The target was the surface-adhesin protein E-like domain-containing protein of Acinetobacter baumannii.

Target sequence: MKKVLICLSTITVTSNTVAANWGFFLESNGVKQYLDRDSLNIDSKKNTVSYWEKREGKLGTEKGKKVSKYLALNKFYCNDNAYQIIEFHTYDASGLAITNVIQPSSKIRIVPDSISEDMYLAACEDTKK

Starting minibinder sequence: SKESIETIIQAFQFAKAVAYGGGELPSDEEVRRRARRLGFNEKNVEKALFLYRRMRRRVLRAR

Backbone model:
């Protein structure tokens, strides 16, 4: 019943199980967004917050294939009103990877009055320890 | 920490339900009372209220 050590074997460990503890965050326009409860990393010296995000649902098409899942490691720069996608991965309905980008993006300005800004401000409040 | 993400999720889901649930938009104090009834500690009550105020502003501008 209970998965013991969620990561015992594998190398792939981890979720499939890498970012294993998905909490539903919100749904908009046919897309469900989940945050990984276990990957939040707060760096109070650099004032950054990072975490894994999963999206499922109507995610469009890439390379002629329908995207059914998107995973990304996002990093907020709390001093700069910006974030960076450190890596992201897309998958088709069979779980086959379509795109894997492990090179961080440039910094992207947080869009005002967006859900992303709400997340940014709420998360960055916690760097002030 | 895990508690931080869970707190963010709970506060967002609560604030969204209150702001986009339809009907009259409650006052700040009513939002605090509702969050307390759901068991939020005072830090989480204030995070939820912060998010509600932002969503309320967007709801009002869309009208």
């Amino acid at each position: 019943m209970k998965k013991v050590l969620i990561c015992l074997s594998t190398i792939t460990v981890t979720s499939n199980t890498v970012a294993a503890n998905w909490g539903f965050f919100l749904e908009s326009n046919g897309v469900k967004q989940y945050l990984d409860r276990d990957s939040l990393n707060i760096d109070s010296k650099k004032n950054t917050v990072s975490y894994w995000e999963k999206r499922e649902g109507k995610l469009g098409t890439e390379k002629g294939k329908k995207v059914s899942k998107y995973l990304a490691l996002n990093k907020f720069y709390c001093n700069d009103n910006a974030y960076q996608i450190i890596e992201f991965h897309t998958y088709d309905a069979s779980g086959l990877a379509i795109t894997n980008v492990i090179q961080p993006s440039s910094k992207i300005r947080i869009v005002p009055d967006s859900i992303s800004e709400d997340m940014y401000l709420a998360a960055c409040e916690d760097t002030k320890k | 920490s895990k508690e931080s993400i869970e707190t963010i999720i709970q506060a967002f889901q609560f604030a969204k339900a209150v702001a986009y649930g339809g009907g009259e938009l409650p006052s700040d104090e009513e939002v605090r009372r509702r969050a307390r009834r759901l068991g939020f500690n005072e830090k989480n009550v204030e995070k939820a209220l912060f998010l509600y105020r932002r969503m309320r502003r967007r709801v009002l501008r869309a009208r």

All structures and binding outcomes described here were computed, not measured.

The E3→I/I5→V/F50→K mutant was built from the starting design, the first parent, and was predicted to bind about equally well. I3 only grazed the target, while V5 kept the contacts of I5 with target R37 and L40 and added L35 and D36. Position 50 traded packing on target L121 for a salt bridge to D126, and binder K47 lost its bridge to target E125. The parent was retained.

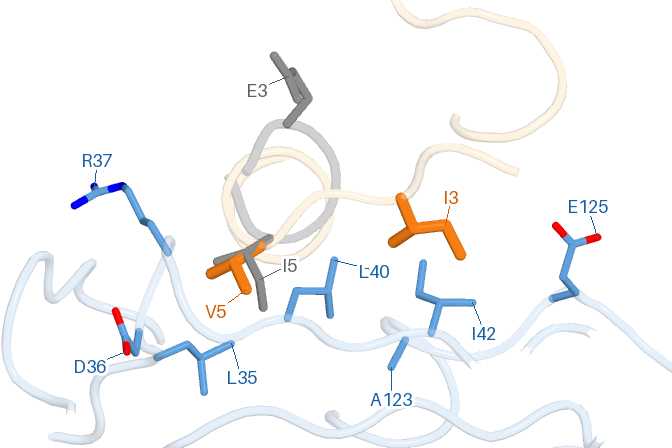
I5→V and E3→I near target L35, R37, L40 and I42, with old side chains gray, new ones orange and target residues blue. Here and below, any dashes link polar atoms that lie close in one sampled model; the discussion ignores those that don't recur across predictions.

In mutant S1→E/S4→H/K16→N, predicted binding was preserved. All three original residues lay at the fringe of the interface, which may explain the tolerance. N16 rested against target L26, whereas K16 had brushed target E27. None of the mutations was kept.

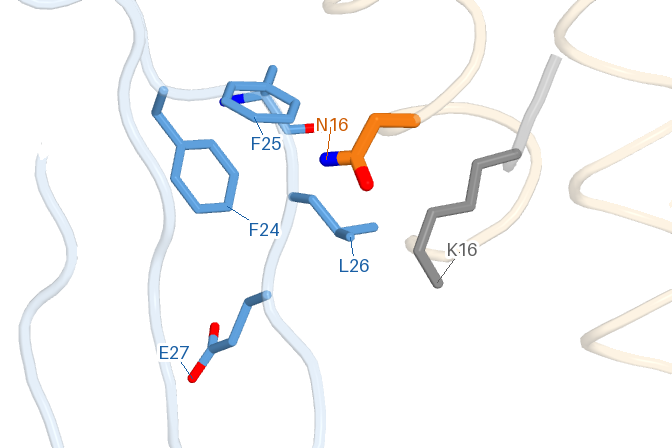
K16→N beside target F24, F25, L26 and E27.

As a result of I5→V alone, predicted affinity was neither gained nor lost. The smaller side chain, in the first helix, met target I42 in place of R37 and L40, apparently an even exchange. The parent stayed unchanged.

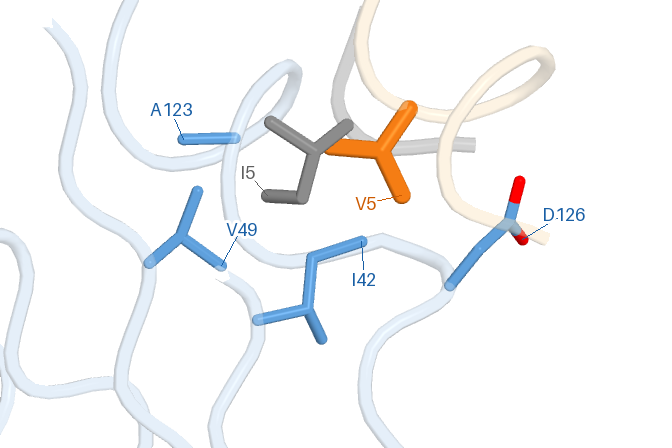
I5→V near target I42 and V49, with the old binder laid onto the new pose.

Modelling indicated that E6→P weakened the interface. E6 had lain against target R37 and formed a salt bridge with it. No reliable pose was obtained, but proline lacks the charge and probably also disturbed the first helix. The mutation was dropped.

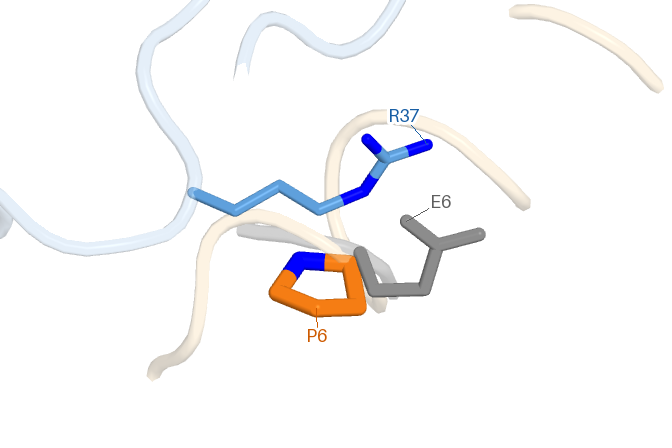
E6→P beside target R37.

The I8→R mutant was built from the same parent and was predicted to be a far stronger binder. I8 had packed against target M119 and A123. R8 instead hydrogen-bonded to the backbone of target A122 and formed salt bridges with E125 and D126, suggesting that a long cationic side chain suited this acidic patch at the end of a helix. The binder shifted, bringing its K2 onto target L40 and I42 and taking its I5 off target R37 and L40. This mutant became the parent.

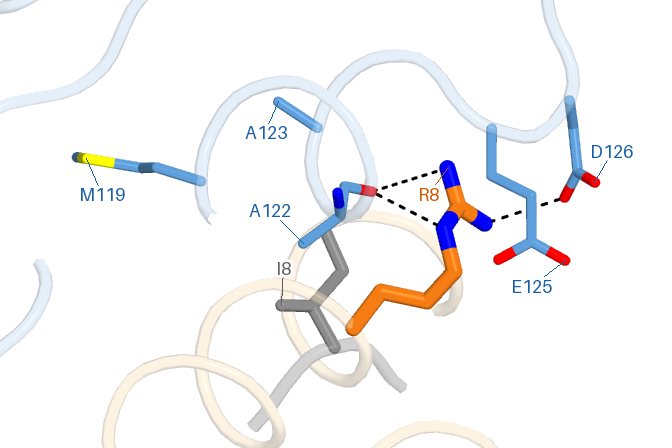
I8→R among target M119, A122, A123, E125 and D126.

In mutant L51→I, computed binding was maintained. This third-helix residue moved from target D118 to L121. The pose shifted again: binder I5 gained packing, but K2 left target L40 and I42, and binder E3 approached the like-charged target E125. These effects may have cancelled, and L51 was retained.

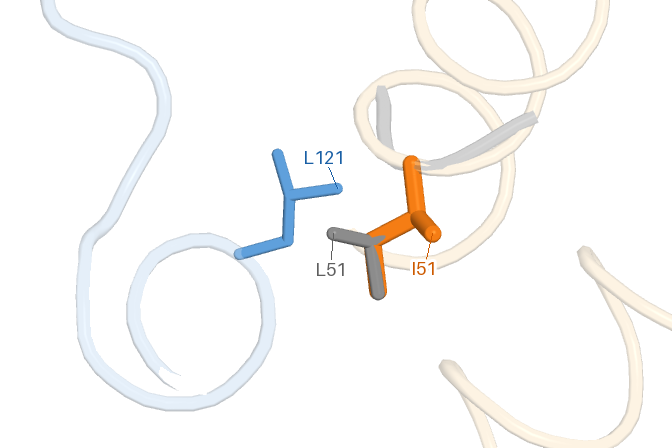
L51→I beside target L121, with the old binder laid onto the new pose.

With F14→L/F40→L/R58→I, much of the predicted affinity was lost. Both phenylalanines had contacted target F25, and R58 had paired with target D113 and D118. The mutant could not be placed with confidence and was discarded. Lost aromatic packing, lost salt bridges or both could have been responsible.

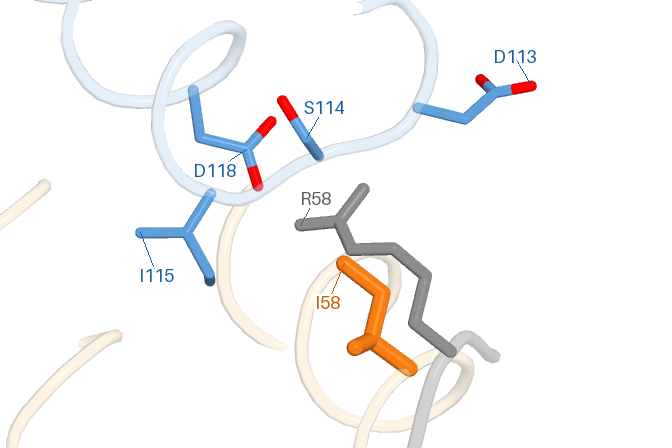
R58→I near target D113, S114, I115 and D118.

According to the model, K2→G/F12→V/R58→M greatly weakened the interface, leaving no dependable pose. K2 had hydrogen-bonded to the target backbone at R37 and L40, and F12 had covered target I115, D118 and M119. Glycine and valine lack that reach, and methionine cannot replace the salt bridges of R58. The effects were not separated, and the parent stood.

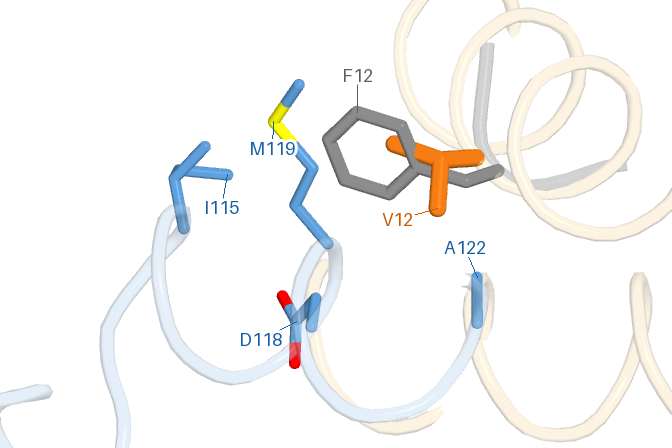
F12→V near target I115, D118, M119 and A122, with the mutant laid onto the parent's pose.

The Y20→V mutant was predicted to be a far weaker binder than its parent. Y20, in the first helix, had leaned on target I115. The mutant's pose was uncertain, but a short, β-branched valine may have failed to reach that residue or destabilized the helix. Tyrosine was kept.

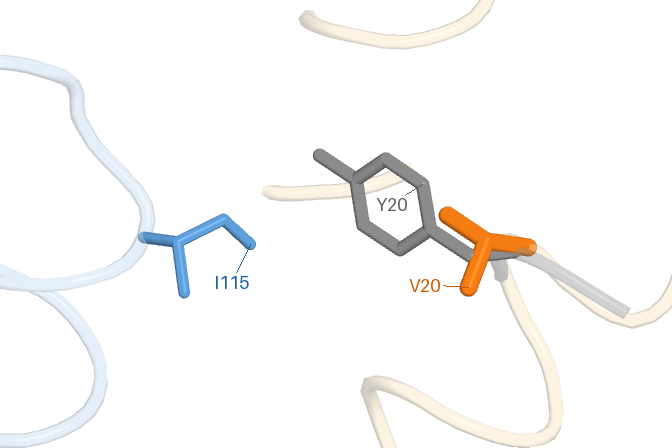
Y20→V beside target I115, with the mutant laid onto the parent's pose.

In mutant I5→V/I9→L, predicted binding was enhanced. Position 9 kept target Y51 and exchanged L35 for F25 and A123, while position 5 kept target I42 and exchanged V49 for L40. Binder R8 gained a hydrogen bond to the backbone of target A123. Since I5→V had been neutral alone, a better fit of leucine to this hydrophobic surface seemed the likelier cause, although that comparison used an earlier parent. Both mutations were carried forward.

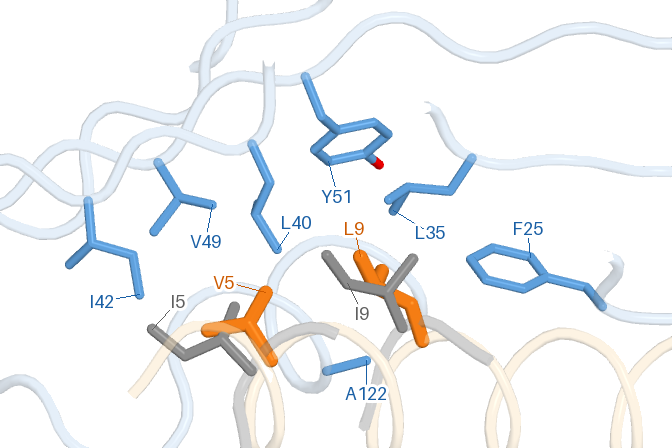
I9→L and I5→V among target F25, L35, L40, I42, V49 and Y51.

Following E6→W/V18→L/Y20→F, modelled affinity was essentially unchanged. W6 gave up the salt bridge to target R37 but spread across L35, D36, R37 and L40. Position 18 made no consistent contact before or after, and F20 only skimmed target I115, S28 and N29. Binder Q13 and K16 gained hydrogen bonds to target Q33. Gains and losses may have balanced, and the parent was retained.

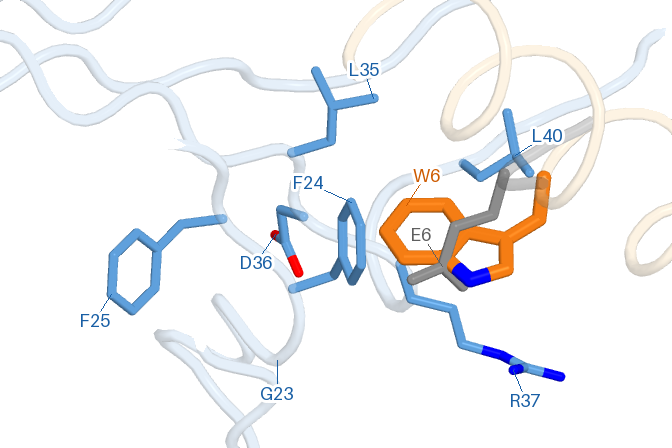
E6→W near target L35, D36, R37 and L40.

The model indicated that E6→W/F50→R/M55→F severely weakened the interface. W6 again packed broadly, but R50 lost the contact of F50 with target L121, and position 55 kept target D118 while losing I115. Binder K2, R8 and K47 also lost hydrogen bonds to the target backbone. Because W6 had been tolerated before, the third-helix mutations were the more probable cause, though neither was isolated. The mutant was set aside.

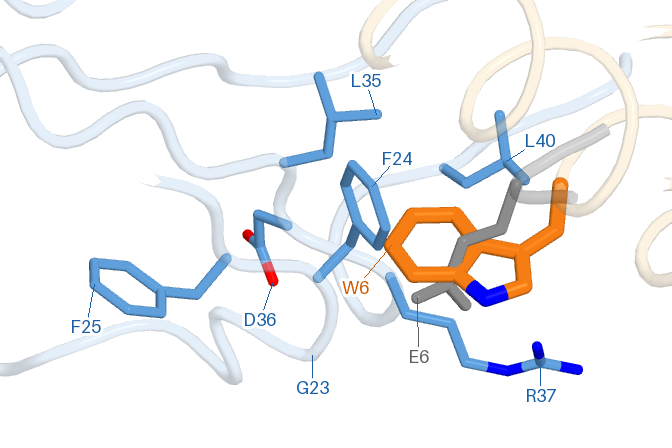
E6→W alongside target G23, F24, L35, R37 and L40.

The E6→W/Q13→L/L51→F mutant, built from the same parent, was predicted to be the stronger binder. In place of the E6 salt bridge, W6 covered target F24, L35, D36, R37 and L40, while binder E3 took over the pairing with target R37. Position 13 kept target Q33 and exchanged F25 for F24 and L35. F51 extended its predecessor's contact with target D118 to L121 and A122. Broader nonpolar packing plausibly outweighed the loss of hydrogen bonds from binder R8 and K47 to the target backbone. This mutant became the parent.

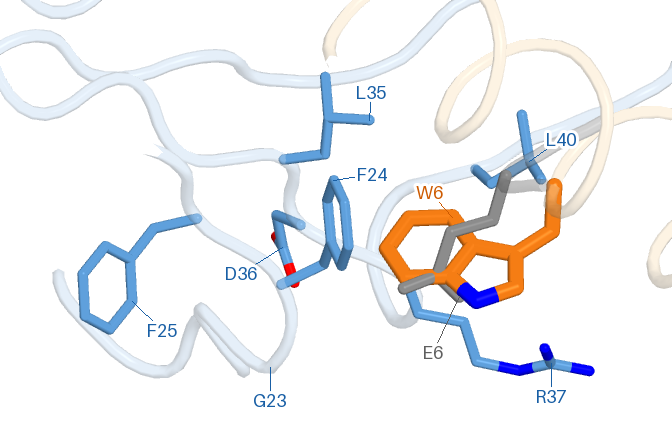
E6→W with target F24, L35, D36, R37 and L40.

In mutant F12→K/G21→H, predicted binding was sharply diminished. K12 still touched target D118, M119 and A122 but lost I115, as did binder M55. In the loop, H21 made a backbone hydrogen bond to target N29, which glycine had scarcely reached. Replacing a ring with a charge on a largely hydrophobic patch was the likelier cause, although the glycine may also have mattered. Neither mutation was kept.

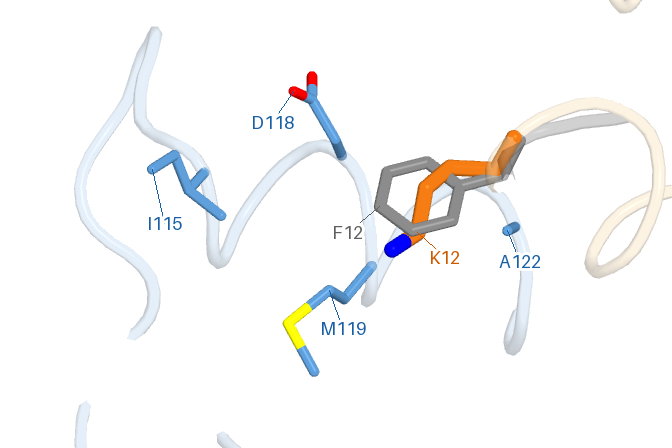
F12→K among target I115, D118, M119 and A122.

As a result of F40→W/R54→Y, computed affinity fell steeply. Loop residue W40 contacted target F24, as F40 had. Y54, however, lost the arginine's salt bridges to target E117 and D118 and only grazed the latter. This pointed to lost charge pairing, without excluding a cost from the bulkier W40. The parent was retained.

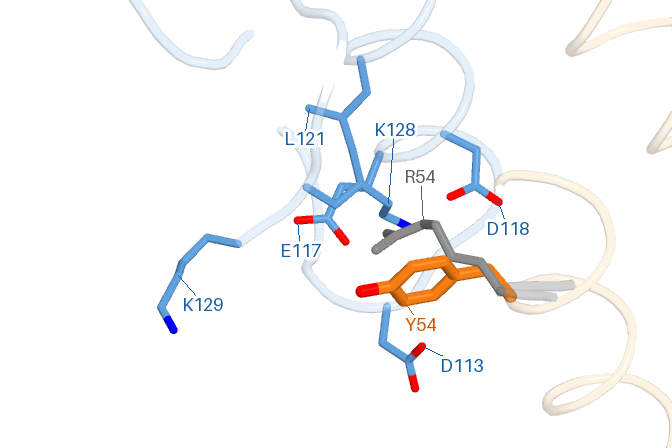
R54→Y near target D113, E117, D118 and L121.

In the model, the double reversion W6→E/L13→Q left the interface about as strong as before. E6 gave up the broad packing of tryptophan and reclaimed the salt bridge to target R37 from binder E3. Q13 left target F24, Q33 and L35 for F25, which binder E6, L9 and Q10 also engaged. F51 remained, suggesting that it supplied much of the earlier gain. The parent stayed as it was.

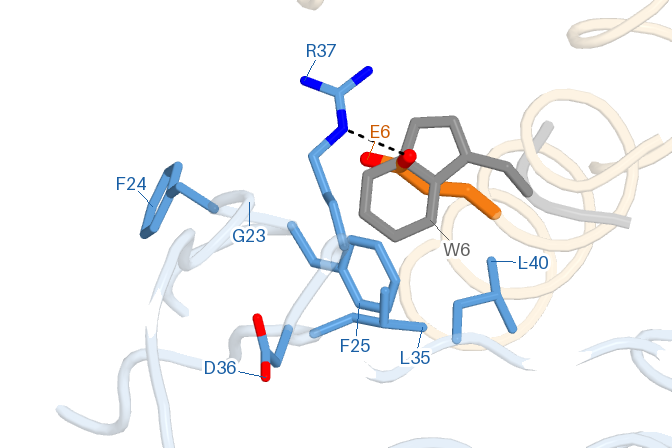
W6→E near target F24, F25, L35 and R37.

The single W6→E mutant was predicted to bind more weakly than the parent. E6 contacted target R37 and L40 and replaced binder E3 in the salt bridge, but lacked the tryptophan's packing on target F24, L35 and D36. Given the neutral double reversion, the value of W6 appeared to depend on having leucine at position 13. W6 was kept.

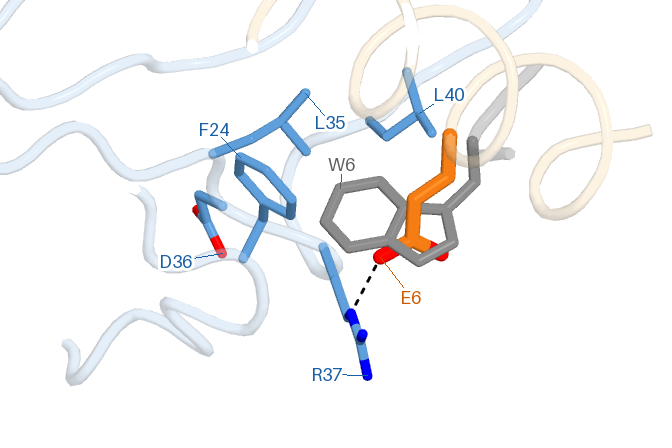
W6→E beside target F24, L35, D36, R37 and L40.

In mutant K2→L, predicted binding was preserved. Leucine lost the lysine's packing and backbone hydrogen bond at target R37, but kept L40 and added I42, apparently a fair trade. It was not adopted.

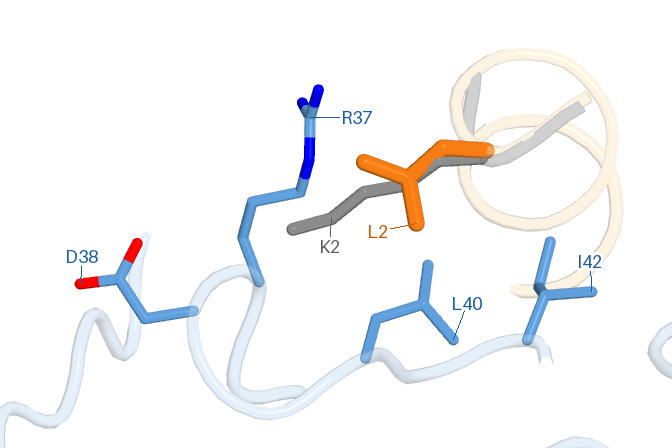
K2→L near target R37, D38, L40 and I42.

The best design overall carried I5→V/E6→W/I8→R/I9→L/Q13→L/L51→F. Its interface was modelled with confidence, and it was predicted to bind far better than the starting design.

Final sequence: SKESVWTRLQAFLFAKAVAYGGGELPSDEEVRRRARRLGFNEKNVEKALFFYRRMRRRVLRAR

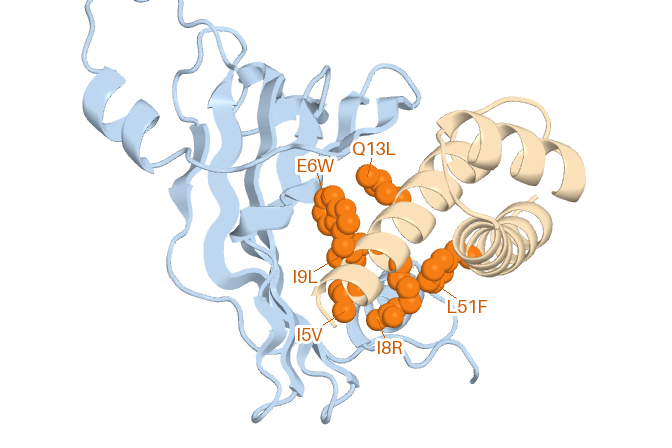
The whole final complex, with the target pale blue, the binder pale orange and side chains that differ from the start as orange spheres.

Overall, the predictions favored a binder that combined hydrophobic packing with arginines facing the target's acidic residues. The clearest preference was for arginine at position 8, by target E125 and the A122 backbone. Binder R54 and R58 paired with target D113, E117 and D118, although their importance was inferred only from combined mutations. Large, mostly nonpolar side chains at binder F12, Y20, F50, F51 and M55 covered the target surface from I115 to A122. Leucine appeared to suit position 9, against target Y51, and binder W6 and L13 worked together over target F24 and L35, where a glutamate and glutamine pair served about as well. Binder positions 1 to 5 and 16 tolerated substitution, with K2→G unresolved. The predictions argued against proline at position 6 and valine at 20 and, less directly, against shrinking or charging F12, removing R54 or R58, or disturbing F50 and M55 together.